Target, eukaryotic translation initiation factor 1: MSAIQNLQTFDPFADATKGDDRLPAGTEDYIHIRIQQRNGRKTLTTVQGIADDYDKKKLVKAFKKKFACNGTVIEHPEYGEVIQLQGDQRKNICQFLTDIELAKEEQLKVHGF

Starting antibody Fv: VH: QVQLQESGPGLVKPSETLSLTCTVSGFSISFATWHWVRQAPGKGLEWLGVILPDGYTKYNTPFTSRLTISVDTSKNQFSLKLSSVTAADTAVYYCARKKFSGGDHWGQGTLVTVSS VL: EIVLTQSPDFQSVTPKEKVTITCRASQSVGNYLHWYQQKPDQSPKLLIKHATTLESGIPSRFSGSGSGTDFTLTINSLEAEDAATYYCQQLNNFPYTFGQGTKLEIK

Folding the sequences together gives this model.
Amino acid sequence: MSAIQNLQTFDPFADATKGDDRLPAGTEDYIHIRIQQRNGRKTLTTVQGIADDYDKKKLVKAFKKKFACNGTVIEHPEYGEVIQLQGDQRKNICQFLTDIELAKEEQLKVHGF
Amino acid sequence: QVQLQESGPGLVKPSETLSLTCTVSGFSISFATWHWVRQAPGKGLEWLGVILPDGYTKYNTPFTSRLTISVDTSKNQFSLKLSSVTAADTAVYYCARKKFSGGDHWGQGTLVTVSS
Amino acid sequence: EIVLTQSPDFQSVTPKEKVTITCRASQSVGNYLHWYQQKPDQSPKLLIKHATTLESGIPSRFSGSGSGTDFTLTINSLEAEDAATYYCQQLNNFPYTFGQGTKLEIK
């Protein structure tokens, strides 16, 4: 399993089972928040890069309650655990992560406004 | 409206465990980060630690071996346990919801005296 | 650990005068600094968030300035009810330390 193979399968609009492309040095410190669509109708939000110190399953439980949406944690071979939520939750996630002091605004990279 | 209220014994014997509970009303404990702060009589504010919605905790350095902060989501409460207390742990203990964006909510504080 | 040093420790002030309190951090905290007011037997009250932003419901005579390591709380035209102890707190790095406090009294 090489990084080249994973990069070749990357699509920033891929379904929830895929993570983000590898980025240049210095961007590995970011939490990446992306939107993607499947079948052109359903919007999903993915959150990649939350440190392993945090329990992402419990975070998803909080997100689902707070945002009234479905969500899960998926395992990506290259990126590890990635949070997936139904709908466009980019603003909600950014506010929640900063409000709970898990991340600062400058640590968040929001894609696809 | 969000309200926080500390509860627990006001008197604790030396070497025992100080145990406090903060009851949160008007807001789900799962949606915020919860802090404990204390203030010895006539002294300044001392940050003790924090617990995040996922259970992640961080404690001020002097307390890492003695302090436990935990959450009970079913009761909408979070708690503090401080083991092996001495007279130096006599203080008013505050619970707080602090948001990075502002909008702090604090309990009224509860005095805990460590005395034989 | 980031140490916050406030100045002065104590100040006796005449009503209607301008009061300035400083907070200096031992290393940069960006704008992740809050100012609190505490009256006797009361919980701390947030005045200024993110160094410069006035918290909702706080009188406009309070203002904050600075970033990085040097911060100032200003009270323009002091009122009698402003007699209190003032604390800065940084939220840039754990542990989230407080300054030692500045006590203001009314002459």

The site combined helical residues of the target, including Leu59, Lys65, Lys66, Phe96, Thr98, Asp99, Ile100 and Glu106, with two loop stretches, Asp53 to Asp55 and Glu101 to Lys104. Antibody residues are labelled heavy-chain or light-chain here and numbered sequentially along each chain; residues without a chain label belong to the target. Nothing was measured, and all structures and outcomes are predictions.

At the start, heavy-chain Phe31, Thr33, Leu52 and Pro53 covered a largely nonpolar patch around target Phe96, Ile100 and Leu102. Heavy-chain Asp54 and Tyr56 met the first loop stretch, CDR-H3 lay against target Thr98 and Asp99, and the light chain hydrogen-bonded to Glu101, Lys104 and Glu106. Each step was built on and compared with the template, meaning the best design so far.

Step 1 changed heavy-chain Ser101 to Asp and light-chain Tyr96 to Arg. With both mutations applied, predicted binding was greatly reduced. The serine, in CDR-H3, had hydrogen-bonded to Asp99, and the tyrosine, in CDR-L3, had bonded to and rested against Glu101. The variant could not be placed reliably on the target. Repulsion between two carboxylates and loss of the aromatic ring were both plausible causes, but the step could not separate them.

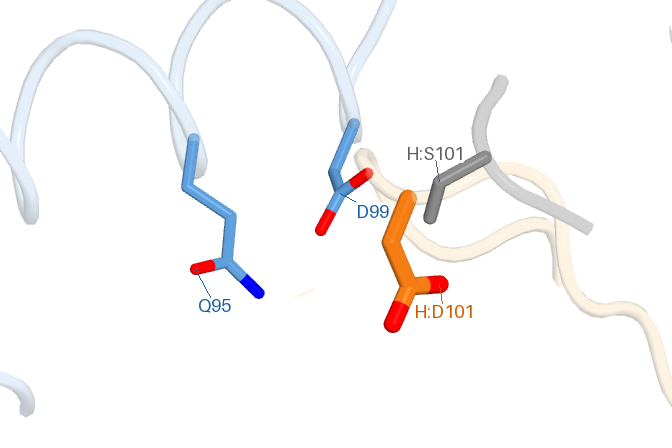
Heavy-chain Ser101 to Asp, laid onto the earlier design's pose near target Gln95 and Asp99, with the old side chain gray, the new one orange and target residues blue. These views use one predicted model apiece and draw its polar contacts as dashes; the text counts only contacts that most of the models share.

Step 2 changed heavy-chain Thr33 to Ser and heavy-chain Phe100 to Tyr. The variant was modelled as a much improved binder and became the template. In CDR-H1, serine stayed against Ile100 but traded threonine's hydrogen bond with that residue's backbone for one with Glu101, which also gained a bond from heavy-chain His35. In CDR-H3, tyrosine kept the Thr98 contact and reached Glu105. Heavy-chain Leu52 picked up Ile100, while heavy-chain Pro53 lost Phe96. Better pairing of the Glu101 carboxylate may have helped, though neither mutation could be credited alone.

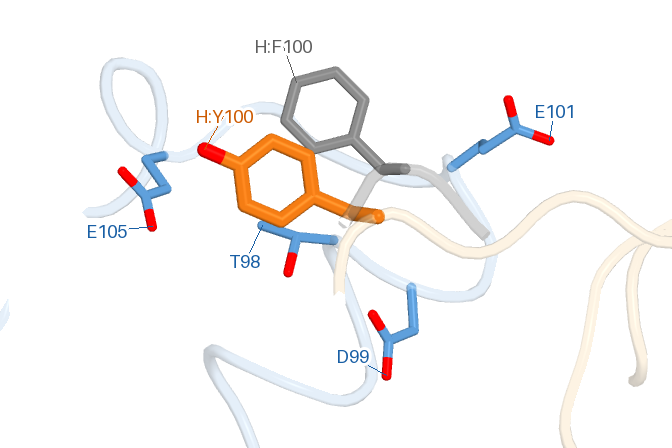
Heavy-chain Phe100 to Tyr, with target Thr98, Asp99, Glu101 and Glu105.

Step 3 changed heavy-chain Asp54 to Gly in CDR-H2. Of the two designs, the better predicted binder was the template. Aspartate had rested against target Tyr54, Asp55 and Leu59 and hydrogen-bonded to the Asp55 backbone. Glycine only grazed this region, and light-chain Tyr96 also lost its packing against Glu101. In this template, apparently, nothing offset those losses.

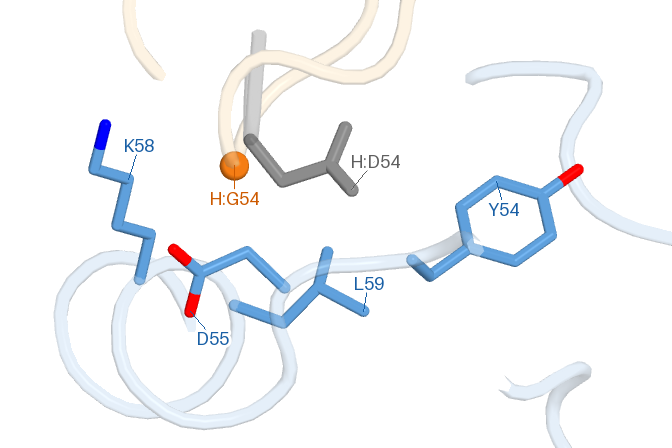
Heavy-chain Asp54 to Gly, with target Tyr54, Asp55, Lys58 and Leu59.

Step 4 changed heavy-chain Phe31 to Tyr and heavy-chain Ser101 to Ala. The pair made for a worse predicted binder and was dropped. The CDR-H1 ring kept Lys66 and Phe96 but lost Lys65. Alanine retained the backbone hydrogen bond to Asp99 but, lacking a hydroxyl, gave up the side-chain bond. Either loss could have been responsible.

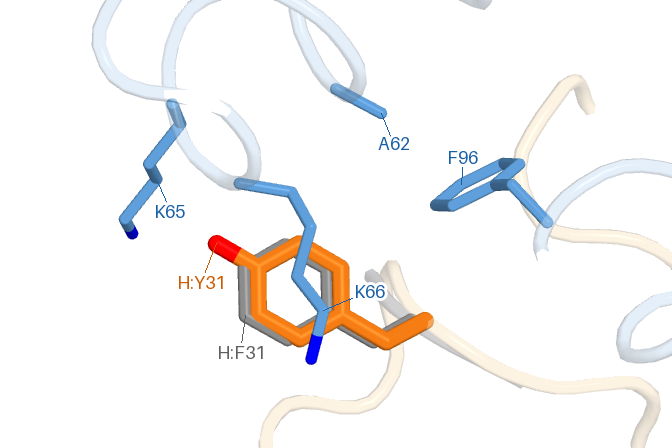
Heavy-chain Phe31 to Tyr, with target Ala62, Lys65, Lys66 and Phe96.

Step 5 changed heavy-chain Ser28 to Tyr in CDR-H1. With this mutation applied, binding was expected to weaken, and the template stayed. Serine had scarcely reached Lys65, whereas tyrosine lay against it. The added contact did not explain the decline.

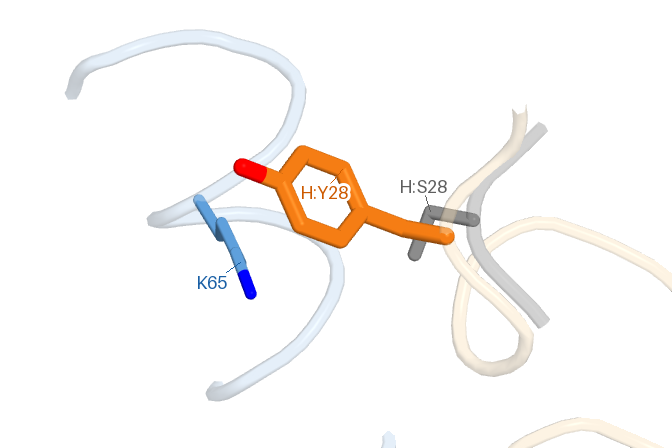
Heavy-chain Ser28 to Tyr beside target Lys65.

Step 6 changed heavy-chain Ser30 to Asp and heavy-chain Ala32 to Leu. The variant behaved in prediction as a severely compromised binder and was discarded. Both small CDR-H1 residues had been marginal contacts, the serine near Ala62, Lys65 and Phe96 and the alanine near Ile100. No dependable bound structure emerged, so disruption of the loop by added charge or bulk remained a conjecture.

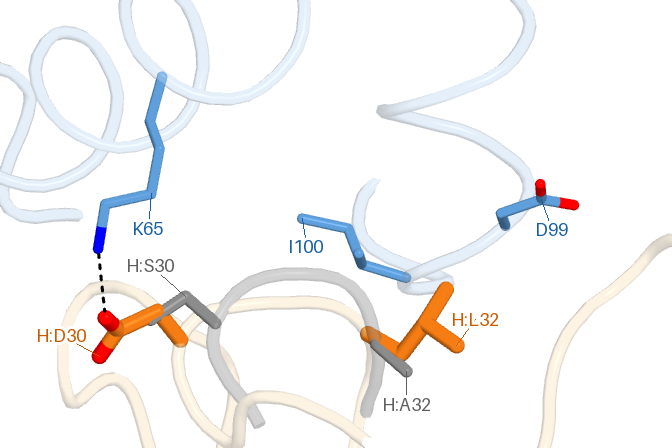
Heavy-chain Ser30 to Asp and Ala32 to Leu, with target Lys65, Asp99 and Ile100.

Step 7 changed heavy-chain Tyr56 to Thr in CDR-H2. Between template and variant, the template was by far the better predicted binder. The ring had spanned target Asp53 and Tyr54, while threonine reached only the latter, and heavy-chain Leu52 lost Ile100. A short, branched side chain probably covered too little of this loop.

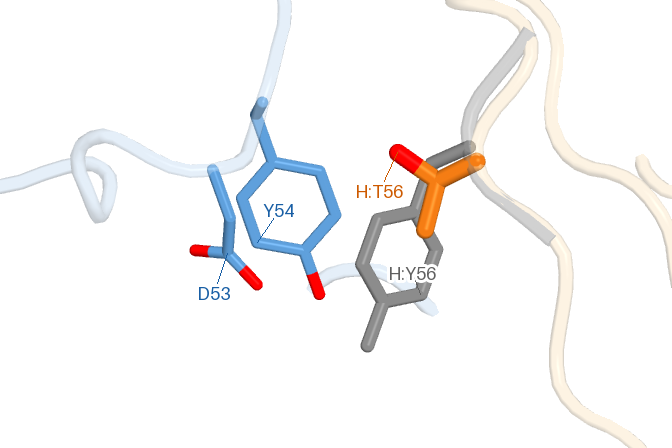
Heavy-chain Tyr56 to Thr, with target Asp53 and Tyr54.

Step 8 changed heavy-chain Ser101 to Tyr. This made for an essentially unchanged binder in the model and was not carried forward. Tyrosine kept the backbone bond to Asp99, spread over Gln95, Thr98, Asp99 and Glu105, and hydrogen-bonded to Glu105. Heavy-chain Lys99 also gained a salt bridge to Asp99. Losing serine's side-chain bond and the contact of heavy-chain Leu52 with Ile100 may have cancelled these gains.

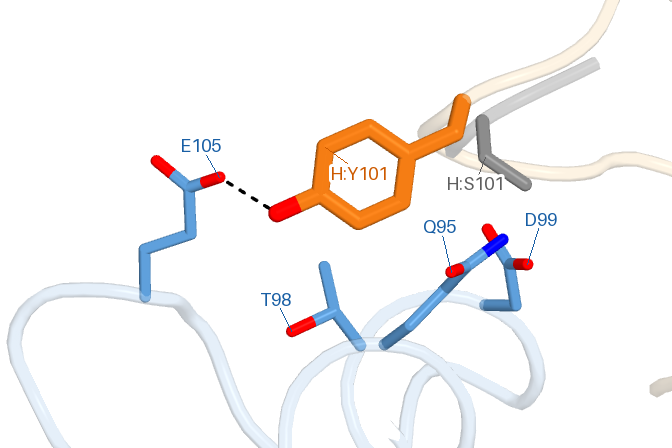
Heavy-chain Ser101 to Tyr, with target Gln95, Thr98, Asp99 and Glu105.

Step 9 changed light-chain Asn92 to Gly in CDR-L3. With glycine in place, predicted binding was roughly maintained, and the template was kept. The backbone hydrogen bond from this position to Lys104 disappeared, but the backbone of light-chain Leu91 formed one instead, which likely compensated.

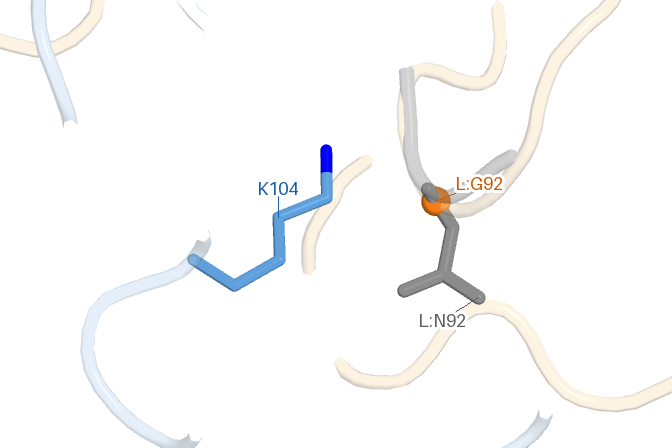
Light-chain Asn92 to Gly beside target Lys104.

Step 10 changed heavy-chain Tyr56 to Ser. The variant was modelled as a far poorer binder and was dropped. The ring that had covered target Asp53 and Tyr54 was gone, and the complex could not be placed with confidence. As with threonine, a small hydroxyl side chain seemed no substitute.

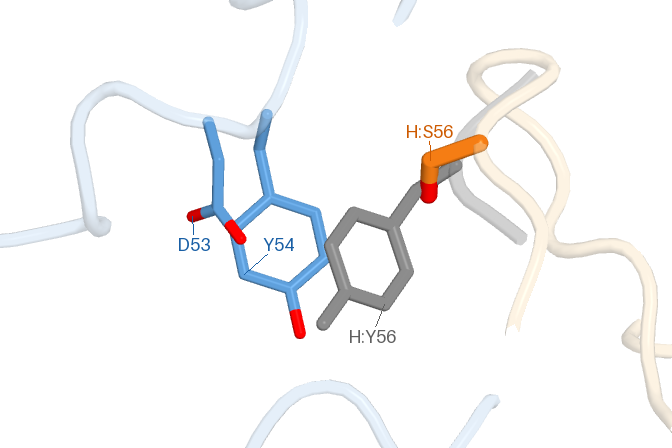
Heavy-chain Tyr56 to Ser, with target Asp53 and Tyr54.

Step 11 changed heavy-chain Ser101 to Arg. Neither design was the clearly better predicted binder, so the template stayed. Arginine kept the backbone bond to Asp99, replaced serine's side-chain bond with a salt bridge, and lay against Gln95, bonding to its backbone. The cost of desolvating and ordering a long charged side chain may have absorbed the benefit.

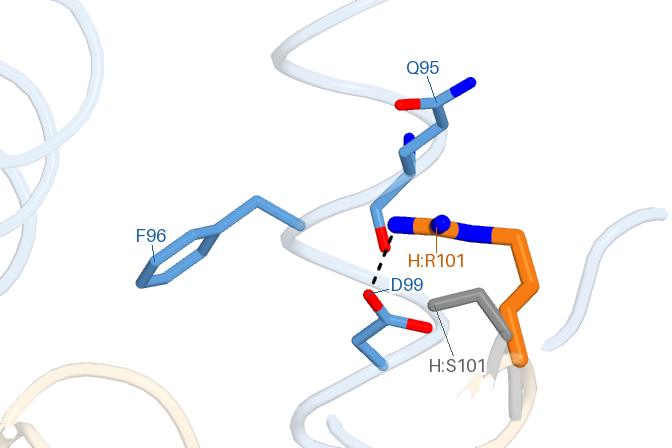
Heavy-chain Ser101 to Arg, with target Gln95, Phe96 and Asp99.

Step 12 changed light-chain Leu91 to Asn in CDR-L3. This made for a better predicted binder, which became the template. Both side chains only brushed Glu101, but their neighbours gained hydrogen bonds: light-chain Asn92 to Lys104, and light-chain Tyr96 to Glu101. The effect therefore looked indirect, with the polar residue perhaps letting CDR-L3 settle against this charged stretch.

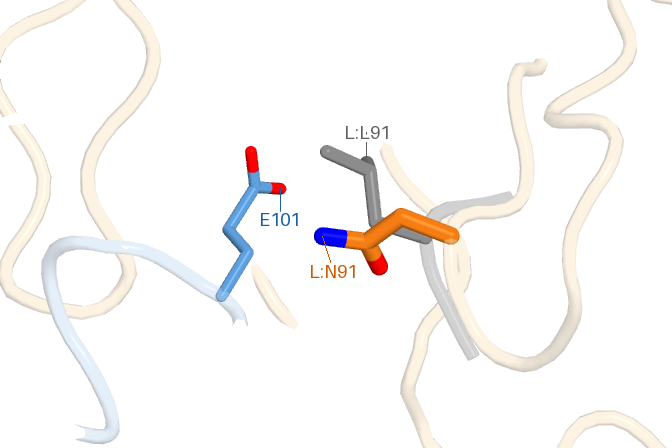
Light-chain Leu91 to Asn beside target Glu101.

Step 13 changed heavy-chain Asp54 to Gly, now in the template carrying light-chain Asn91. With the mutation applied, predicted binding was enhanced, and the variant became the template. Glycine again gave up aspartate's packing and its bond to the Asp55 backbone, and heavy-chain Leu52 lost target Tyr54. This time, however, heavy-chain Tyr100 left Glu105 and settled against Glu101, Ala103 and Lys104. Only the light-chain mutation distinguished this from step 3, suggesting that glycine allowed a shift that paid off once CDR-L3 had changed.

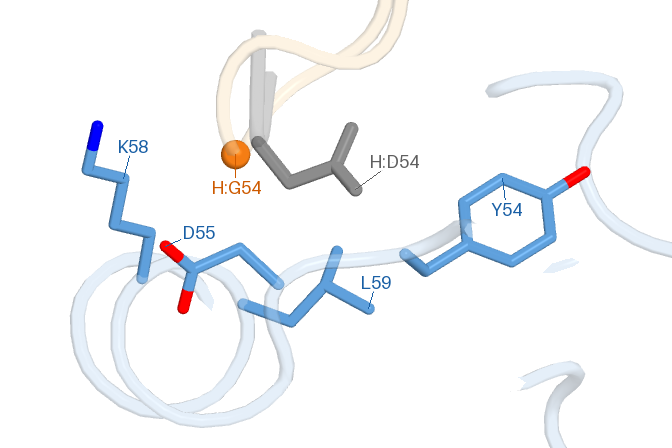
Heavy-chain Asp54 to Gly among target Tyr54, Asp55, Lys58 and Leu59.

Step 14 changed heavy-chain Leu52 to Ile and light-chain Tyr96 to His. The variant behaved as a much weaker binder in the model and was discarded. Leucine had rested on Ile100 and Leu102, whereas isoleucine, branched nearer the backbone, made only glancing contacts. The shorter histidine lost tyrosine's bond and packing with Glu101. Light-chain Asn91 gained a bond to Glu101, but heavy-chain Tyr100 lost Glu101, Ala103 and Lys104. The centre of the interface seemed to loosen, with each mutation's share unknown.

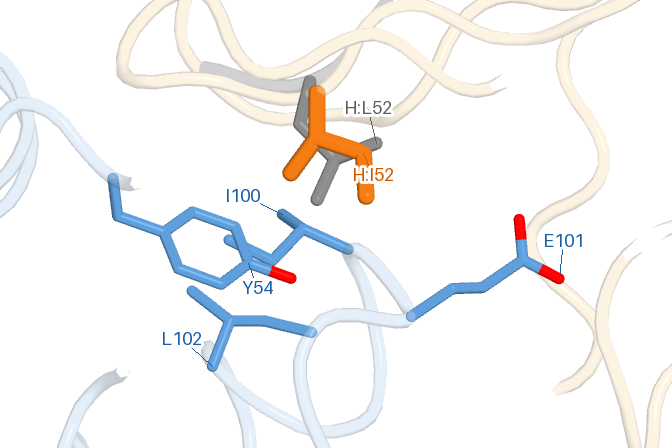
Heavy-chain Leu52 to Ile, with target Tyr54, Ile100, Glu101 and Leu102.

Step 15 changed heavy-chain Tyr56 to Lys. Of the two designs, the template remained the better predicted binder. Lysine still spanned target Asp53 and Tyr54 and added a salt bridge to Asp53, but heavy-chain Leu52 lost Ile100. Taken with threonine and serine, this suggested that length and charge could only partly replace a rigid aromatic face.

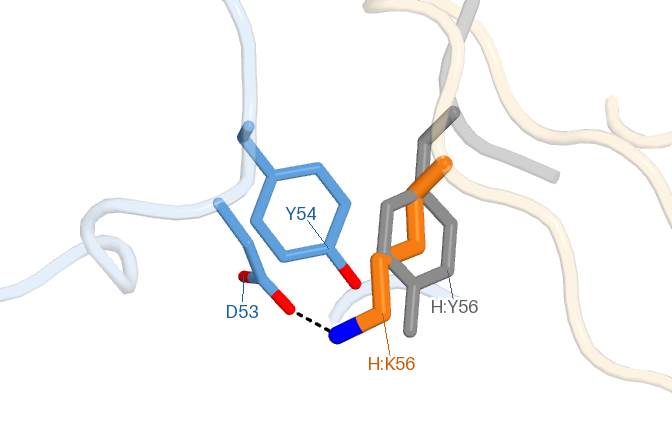
Heavy-chain Tyr56 to Lys, with target Asp53 and Tyr54.

Step 16 changed heavy-chain Ser33 to Gly. This made for a worse predicted binder and was not kept. Serine's packing against Ile100 faded, its bond to Glu101 vanished, and heavy-chain His35 and Tyr100 also lost Glu101. Heavy-chain Leu52 exchanged Ile100 for target Tyr54. New contacts from heavy-chain Phe31 to Ala62 and from heavy-chain Gly54 to the Asp55 backbone apparently did not make up the difference.

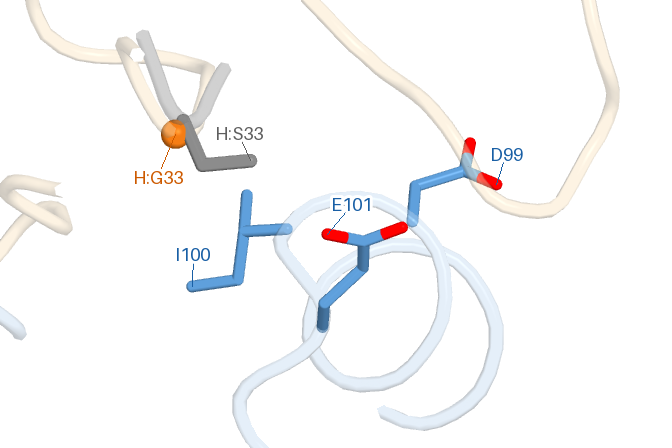
Heavy-chain Ser33 to Gly, with target Asp99, Ile100 and Glu101.

The best design was the step 13 variant, predicted to bind far better than the start. It carried heavy-chain Thr33 to Ser, Asp54 to Gly and Phe100 to Tyr, together with light-chain Leu91 to Asn.

Final sequence: VH: QVQLQESGPGLVKPSETLSLTCTVSGFSISFASWHWVRQAPGKGLEWLGVILPGGYTKYNTPFTSRLTISVDTSKNQFSLKLSSVTAADTAVYYCARKKYSGGDHWGQGTLVTVSS VL: EIVLTQSPDFQSVTPKEKVTITCRASQSVGNYLHWYQQKPDQSPKLLIKHATTLESGIPSRFSGSGSGTDFTLTINSLEAEDAATYYCQQNNNFPYTFGQGTKLEIK

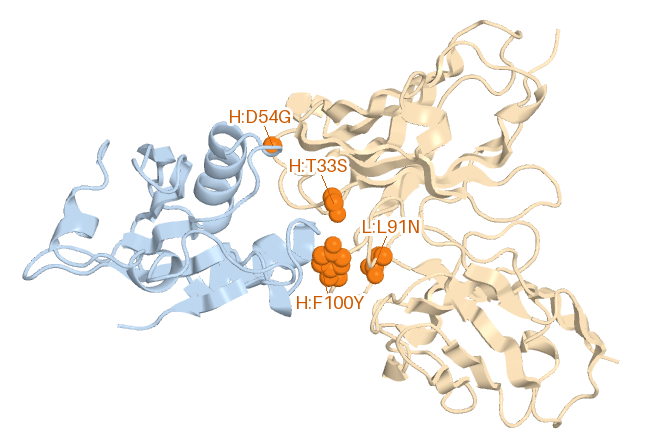
The whole final complex, with the target pale blue, the antibody pale orange and side chains that differ from the start as orange spheres.

Overall, the predictions favored a binder that covered the nonpolar patch while supplying hydrogen bonds to neighbouring Glu101. Hydrophobic heavy-chain Phe31, Leu52 and Pro53 covered target Phe96, Ile100 and Leu102, and the donors to Glu101 were heavy-chain Ser33 and His35 and light-chain Tyr96. Aromatic rings held the flanks: heavy-chain Tyr56 on target Asp53 and Tyr54, heavy-chain Tyr100 between Thr98 and Lys104, and light-chain Tyr32 on Lys104 and Glu106. Asparagine was preferred to leucine at light-chain 91, and glycine at heavy-chain 54 was favored only alongside it. Heavy-chain 101 tolerated tyrosine or arginine, and light-chain 92 tolerated glycine, without gain.

The predictions disfavored removing the ring at heavy-chain 56, especially for a short side chain, as well as glycine at heavy-chain 33 and tyrosine at heavy-chain 28. Paired mutations counted less specifically against an acid facing Asp99, added charge or bulk in CDR-H1, and replacement of heavy-chain Leu52 or light-chain Tyr96.